# Side-chain substitutions in a minibinder against an alpha/beta hydrolase

The target was an alpha/beta superfamily hydrolase from *Natrarchaeobaculum sulfurireducens*, possibly a single domain of the protein. Its binding site comprised an exposed strand with neighboring loops and helices. All structures and binding changes described here were computed, not measured in the laboratory.

Target sequence: MGYFGSSTGAAAALRAATHLQDDVAAVVSRGGRVDLASEVLEDVRAKTLFVVGGADSQVLALNREAAMRLSCEHDVHVVKDAGHRFEGPGELEEVADVATTWFAEAMT

Starting 69-residue binder: QNFSNLVIPIPKELVKNKEGLRKYLLKQIKKIREFKKYLEKYFSEEDFKKNLDDFVKELEFLAKKLLKQ

This is the structural model for those sequences.
Amino acid sequence: MGYFGSSTGAAAALRAATHLQDDVAAVVSRGGRVDLASEVLEDVRAKTLFVVGGADSQVLALNREAAMRLSCEHDVHVVKDAGHRFEGPGELEEVADVATTWFAEAMT
Amino acid sequence: QNFSNLVIPIPKELVKNKEGLRKYLLKQIKKIREFKKYLEKYFSEEDFKKNLDDFVKELEFLAKKLLKQ
């Protein structure tokens, strides 16, 4: 299975992925407080994507720092100029595009 | 169920079944909306409610993308 989570739900997804190990193939986080799962990041084996807004400076910094601790296959996708809520034109569509691609590639 | 409403599992068997995954996402959206109605009745944590609204919008865009395929 995979997990799709946002904000504090992203931390829950990362914790679940470490607990369930091989049962979780992929995690996608959108604007996630992934720092709240910092103690398990090195144990995540699921292929992990962090999607974050480029104008969401605090969350972006937290996601980049957390990504440096991931030992799994991972990426950080920055939605250019997007704020925390992804309210600009095409921003949520971009999130949907990268998330569905990640799940399809990681879980097949 | 502290933050479980800001995360959904993606079933492996649905990843290649676009219509099945779309229907699954619509069901998850319905559950989140019902949970939000419960929060409005009993709790007033405004930032969490905004996070739920944003999560629903994301799931709607995921479902919409699968419809066009």
């Amino acid at each position: 299975m995979g997990y799709f989570g946002s904000s504090t739900g992203a931390a829950a997804a990362l914790r679940a992925a470490t607990h369930l190990q091989d049962d979780v193939a992929a995690v996608v986080s959108r604007g996630g407080r992934v720092d709240l799962a910092s103690e398990v990041l090195e144990d995540v084996r699921a292929k992990t994507l962090f999607v974050v807004g480029g104008a969401d400076s605090q969350v972006l910094a937290l996601n980049r720092e957390a990504a440096m601790r991931l030992s799994c296959e991972h990426d950080v996708h920055v939605v250019k100029d997007a704020g925390h809520r992804f309210e600009g034109p095409g921003e949520l569509e971009e999130v949907a595009d990268v998330a569905t691609t990640w799940f399809a590639e990681a879980m097949t | 169920q502290n933050f479980s409403n800001l995360v959904i599992p993606i079933p492996k068997e649905l990843v290649k079944n676009k219509e099945g995954l779309r229907k699954y996402l619509l069901k998850q959206i319905k559950k989140i909306r019902e949970f939000k109605k419960y929060l409005e009745k009993y709790f007033s944590e405004e930032d969490f409610k905004k996070n739920l609204d944003d999560f629903v919008k994301e799931l709607e865009f995921l479902a919409k993308k699968l419809l066009k395929q």

Binder residues 6–10 ran alongside target residues 2–6, joined by backbone hydrogen bonds. The binder's second helix covered target Phe4 and formed salt bridges with target Arg30, Arg85 and Asp97. Each variant was compared with the parent sequence, the best design up to that point. Residues below belong to the binder unless assigned to the target.

## Val7→Lys, Ile10→Leu and Phe61→Leu

This variant was expected to be a much weaker binder, and the model could not place it reliably. Val7 had rested against target Tyr3, Gly5, Gly9 and Ala13, a largely nonpolar patch probably unsuited to lysine's charge. Ile10 had contacted target Phe4, Phe103 and Met107, and Phe61 target Leu92 and Glu93, so any of the substitutions could have been responsible.

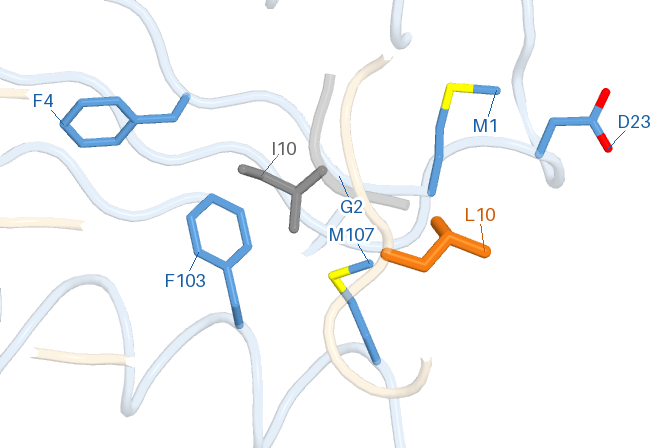
Ile10→Leu, overlaid on the parent's pose near target Phe4, Phe103 and Met107, with the old side chain gray, the new one orange and target residues blue. Dashes in these pictures mark polar contacts in a single prediction; the discussion ignores those that don't recur across predictions.

## Ile10→Leu, Phe55→Leu and Glu58→Met

These substitutions were predicted to diminish binding sharply, again leaving no dependable pose. They removed the Phe55 ring from the target strand and the Glu58 charge from target Arg30. Leucine also favors strands less than β-branched isoleucine does, although Ile10→Leu was never tested alone.

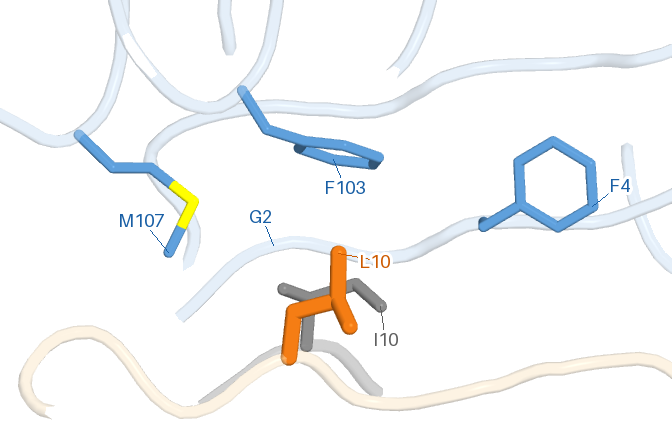
Ile10→Leu beside target Gly2, Phe4, Phe103 and Met107.

## Lys16→Asn

Predicted affinity was essentially unchanged, and the substitution was not kept. Lys16, in a loop, had leaned on target Thr108, which the shorter asparagine only grazed. This peripheral contact apparently mattered little.

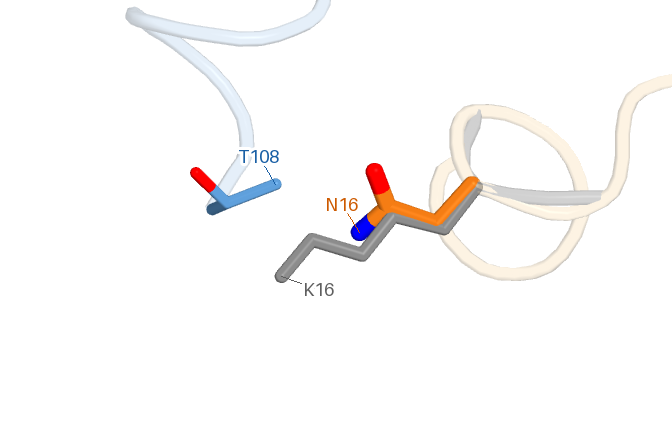
Lys16→Asn beside target Thr108.

## Val15→Leu, Leu39→Val and Asn51→Glu

Together these were expected to enhance affinity, and the variant became the parent sequence. The longer Leu15 exchanged target Ala104 for Phe103, a good hydrophobic partner, while retaining target Met107. Glu51 hydrogen-bonded to target Ser7, which asparagine had scarcely reached. Either could have helped, whereas position 39 made no lasting target contact.

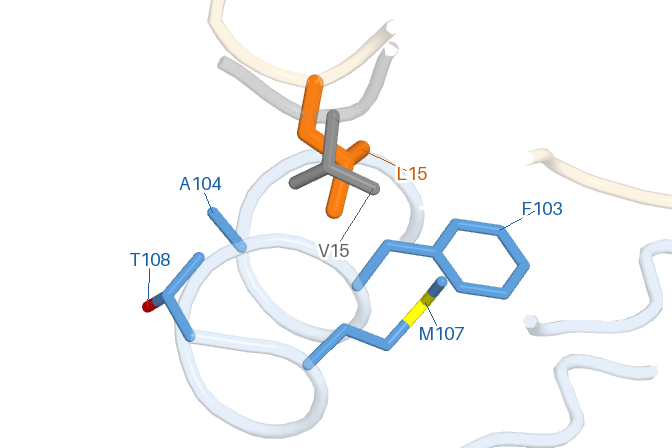
Val15→Leu among target Phe103, Ala104, Met107 and Thr108.

## Tyr24→His

By the model, this variant was more likely to bind, and it was carried forward. Neither side chain at this first-helix position consistently touched the target. Phe55 gained contact with target Arg30, but the contacts offered no clear explanation.

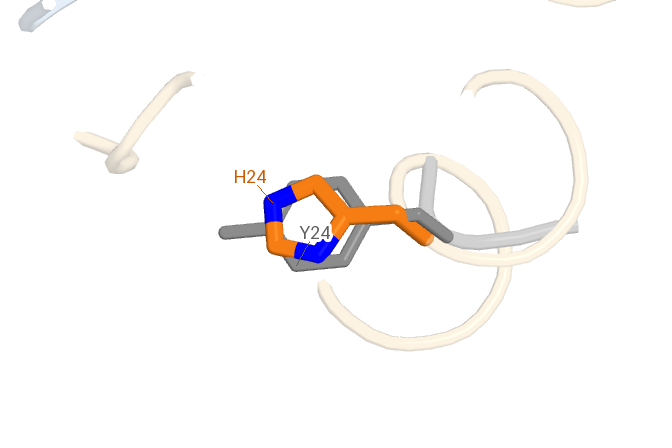
Tyr24→His, with no target residue close enough to be drawn.

## Pro9→Gly

Glycine was expected to reduce affinity. The proline ring in the binder strand had packed against target Met1 and Tyr3, which glycine only brushed, and Ile10 lost its packing on target Gly2 and Phe4. Removing the ring probably cost both contact surface and backbone rigidity.

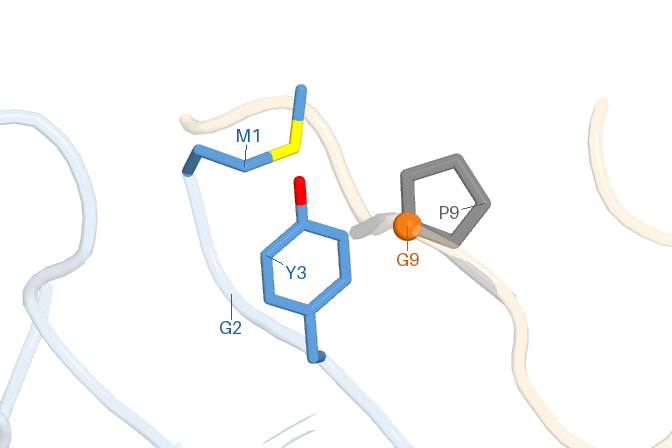
Pro9→Gly beside target Met1, Gly2 and Tyr3.

## Phe3→Tyr, Phe55→Met and Lys65→Arg

A large loss of binding was predicted. Arg65 preserved the salt bridge to target Asp97, but Tyr3 largely withdrew from target Thr8 and Ala12. Met55 lost phenylalanine's contacts with target Phe4 and Arg30, and the backbone bond from Leu6 to target Ser6 disappeared. That end of the strand pairing seemed to have loosened.

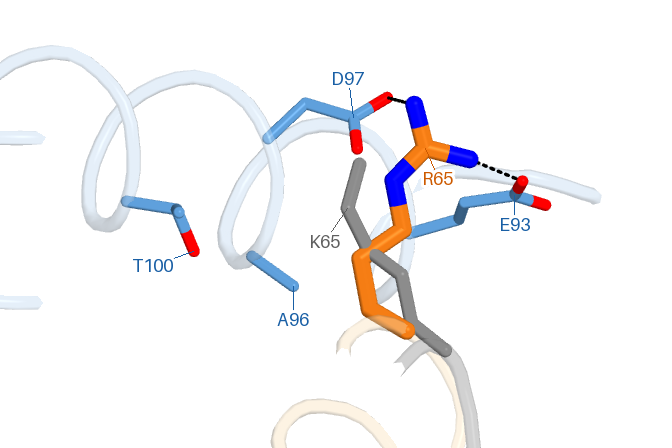
Lys65→Arg near target Glu93, Ala96, Asp97 and Thr100.

## Pro9→Trp, Leu62→Tyr and Lys65→Arg

This combination was expected to be a weaker binder. Trp9 still contacted target Met1 and Tyr3, but the pose shifted. Tyr62 lost leucine's contact with target Thr100, and Arg65 did not hold the salt bridge to target Asp97. The bulkier side chains may have displaced the helix.

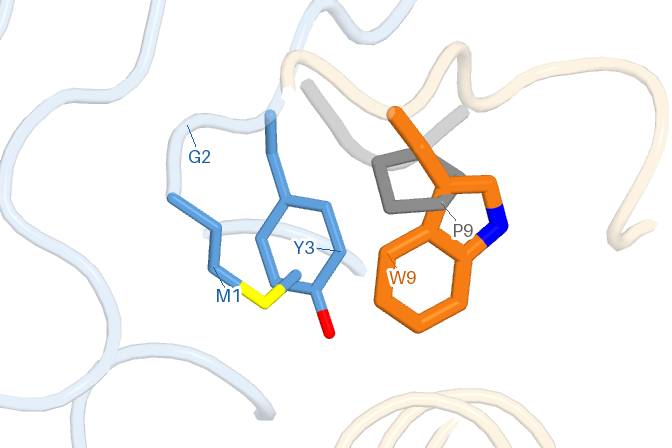
Pro9→Trp beside target Met1, Gly2 and Tyr3.

## Lys50→Glu

The charge reversal was predicted to boost binding and entered the parent sequence. Lys50, in the second helix, had made no steady target contact, whereas glutamate packed against target Arg85 and formed a salt bridge. Charge complementarity was the likely reason for the gain.

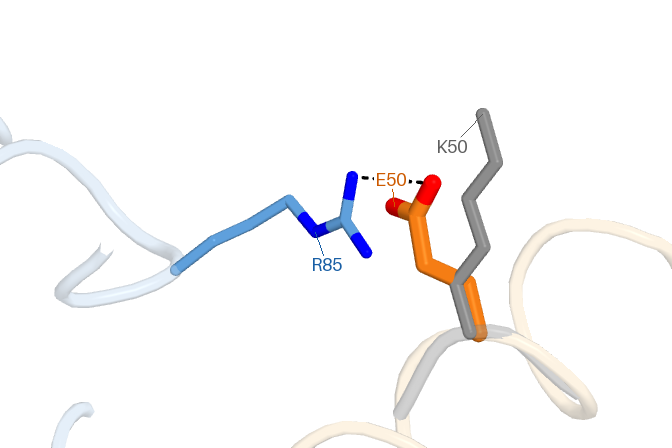
Lys50→Glu beside target Arg85.

## Glu50→Lys, Phe55→Ile and Leu62→Tyr

This variant was about as likely to bind as its parent, by the model, and was not adopted. Position 50 lost its salt bridge, Ile55 left target Phe4 and only grazed target Ala12, and Tyr62 lost target Thr100. These losses did not explain the result, but the binder took a different pose, so it said little about tolerance in the original one.

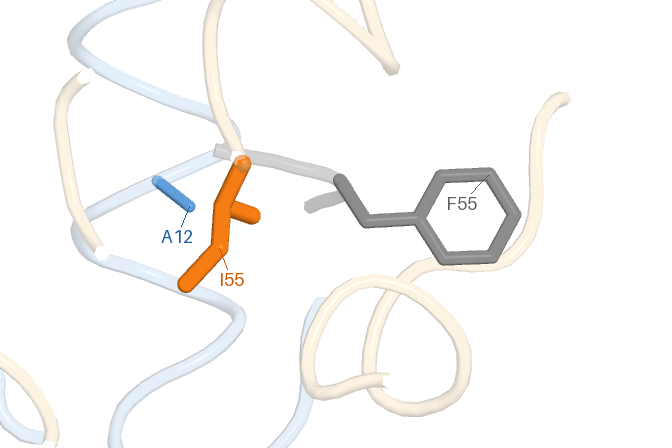
Phe55→Ile near target Ala12, with the old binder overlaid on the new pose.

## Phe3→Pro, Val7→Tyr and Glu58→Ala

The model indicated enhanced affinity, and all three substitutions were retained. Pro3 settled against target Thr8 and Ala12, where the parent's Phe3 had no steady contact. Tyr7 gave up target Gly5 but added Ala12, spreading its ring over the small residues of that target helix.

Ala58 kept contact with target Phe4 but lost the salt bridge to target Arg30, which was therefore dispensable in this combination. Leu62 and Lys65 gained packing on target Ala96, perhaps because the smaller residue let the helix settle. No substitution could be credited individually.

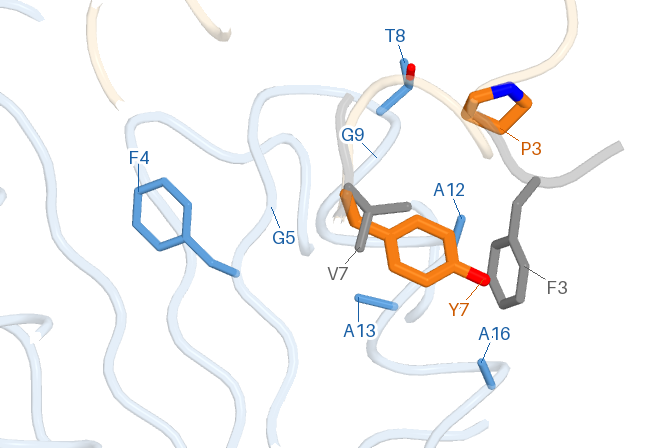
Val7→Tyr and Phe3→Pro near target Thr8, Gly9, Ala12 and Ala13.

## Asp53→Glu

Lengthening this side chain left expected affinity about the same, and the parent sequence stood. Neither acid engaged the target consistently, and the charge was conserved.

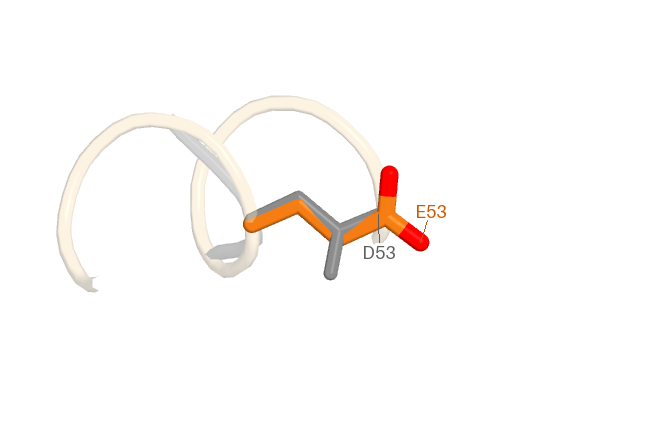
Asp53→Glu, with no target residue within drawing range.

## Asn5→Glu, Leu21→Val and Asp54→Thr

These substitutions were expected to reduce affinity greatly. Positions 5 and 21 had no stable target contacts before or after. Thr54 still touched target Arg85 but, being neutral, could not reproduce aspartate's salt bridge.

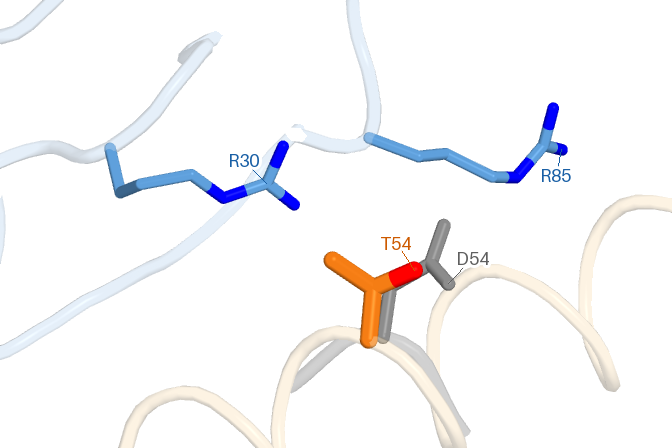
Asp54→Thr near target Arg30 and Arg85.

## Asp54→Thr

On its own, this substitution was also predicted to diminish binding sharply, so it could account for the preceding result. Packing on target Arg85 again survived without the salt bridge, and a new bridge between Glu51 and target Arg30 did not compensate. Position 54 appeared to need its negative charge.

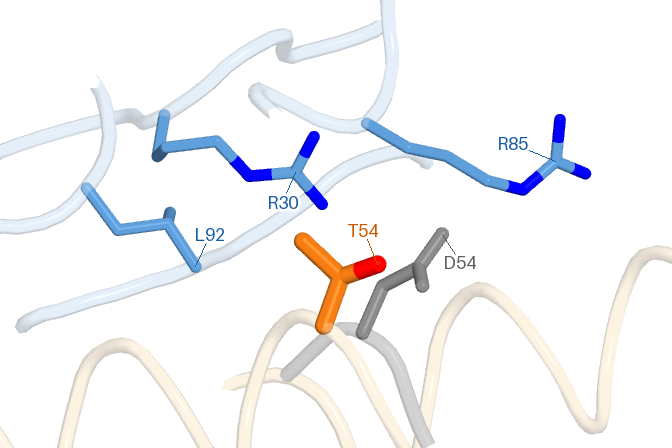
Asp54→Thr with target Arg30, Arg85 and Leu92.

## Phe55→Met

The methionine variant was far less likely to bind, by the model. It retained target Phe4 and Gly5 but lost Ser6, while Pro3, Tyr7 and Ile10 each shed some packing. In this pose, a flexible chain probably could not replace a flat ring lying over the target's glycine-containing strand.

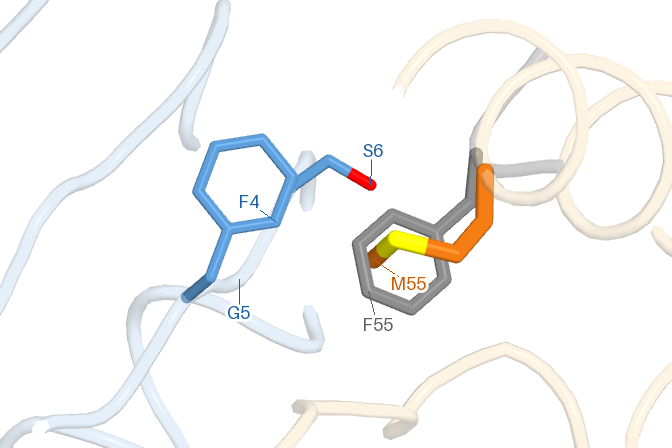
Phe55→Met against target Phe4, Gly5 and Ser6.

## Arg33→Lys, Asp53→Glu and Leu66→Phe

No appreciable change in binding was predicted, and the variant was set aside. Position 33 remained off the interface, Glu53 just brushed target Arg85, and Phe66, near the helix end, newly reached target Thr100. The added peripheral contact brought no evident benefit.

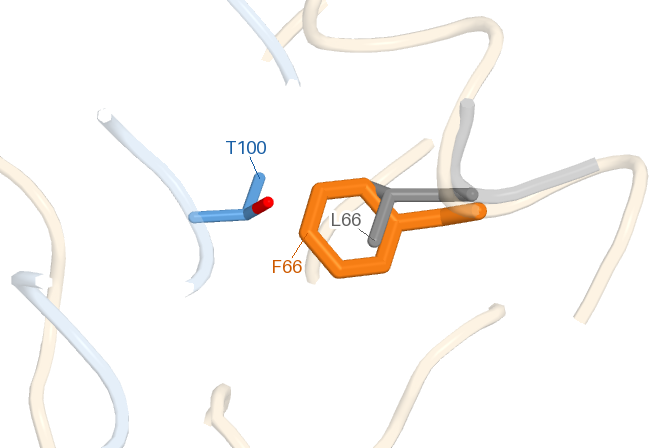
Leu66→Phe beside target Thr100.

## Pro3→Leu, Ala58→Phe and Phe61→Met

The model pointed to a weaker binder. Phe58 added contacts with target Arg30, Leu92 and Val95, but Leu3 lost target Thr8 and Met61 lost target Glu93. The backbone bond from Leu6 to target Ser6 also disappeared. The large ring at position 58 may have wedged the surfaces apart, although its effect was not isolated.

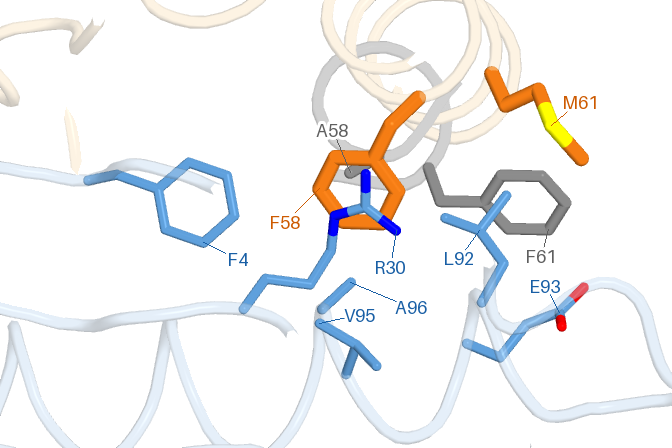
Ala58→Phe and Phe61→Met near target Phe4, Arg30, Leu92, Glu93 and Val95.

## Ile10→Phe, Lys12→Asn and Leu62→Met

Affinity was expected to fall steeply. Phe10 kept the backbone bond to target Gly2 but lost target Phe4, and Leu15 lost target Phe103, suggesting that the new ring disturbed this hydrophobic cluster. Asn12 exchanged packing on target Met107 for a hydrogen bond to the target Met1 backbone. Met62 kept leucine's contacts and added target Thr100.

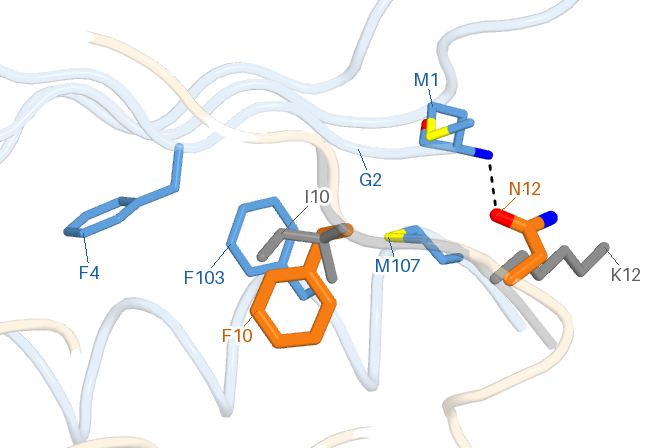
Ile10→Phe and Lys12→Asn near target Met1, Gly2, Phe4, Phe103 and Met107.

## The resulting design

The best design carried Phe3→Pro, Val7→Tyr, Val15→Leu, Tyr24→His, Leu39→Val, Lys50→Glu, Asn51→Glu and Glu58→Ala. It was expected to be a much stronger binder than the starting design, with a confidently modeled interface.

Final sequence: QNPSNLYIPIPKELLKNKEGLRKHLLKQIKKIREFKKYVEKYFSEEDFKEELDDFVKALEFLAKKLLKQ

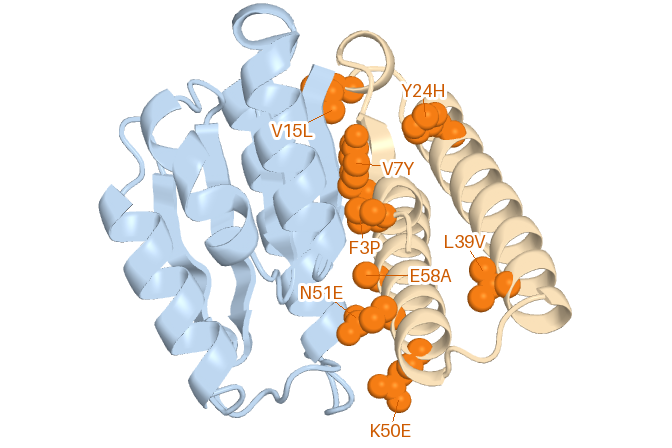
The whole final complex, with the target pale blue, the binder pale orange and side chains that differ from the start as orange spheres.

## What the predictions favored at this site

The predictions favored a binder that paired with the target's exposed strand through the backbones of Leu6, Ile8 and Ile10, with proline at position 9 against target Tyr3. Hydrophobic side chains surrounded target Phe4: Ile10, Phe55, Ala58, Leu59 and Leu62. Phenylalanine at position 55 was strongly preferred to methionine.

Acidic residues were favored facing target Arg85, with single substitutions supporting both Asp54 and Glu50. Lys65 supplied the complementary charge for target Asp97, though it was never varied alone. Other preferences emerged only in combination: Pro3 and Tyr7 against the target's alanine-rich helix, Leu15 against target Phe103 and Met107, polar Glu51 near target Ser7 and His84, and a small residue at position 58.

The clearest changes to avoid were neutralizing Asp54, replacing Phe55 with methionine and placing glycine at position 9. Lysine at position 7, leucine or phenylalanine at position 10, and phenylalanine at position 58 were also suspect, since each appeared only in multiply substituted variants with lower predicted affinity.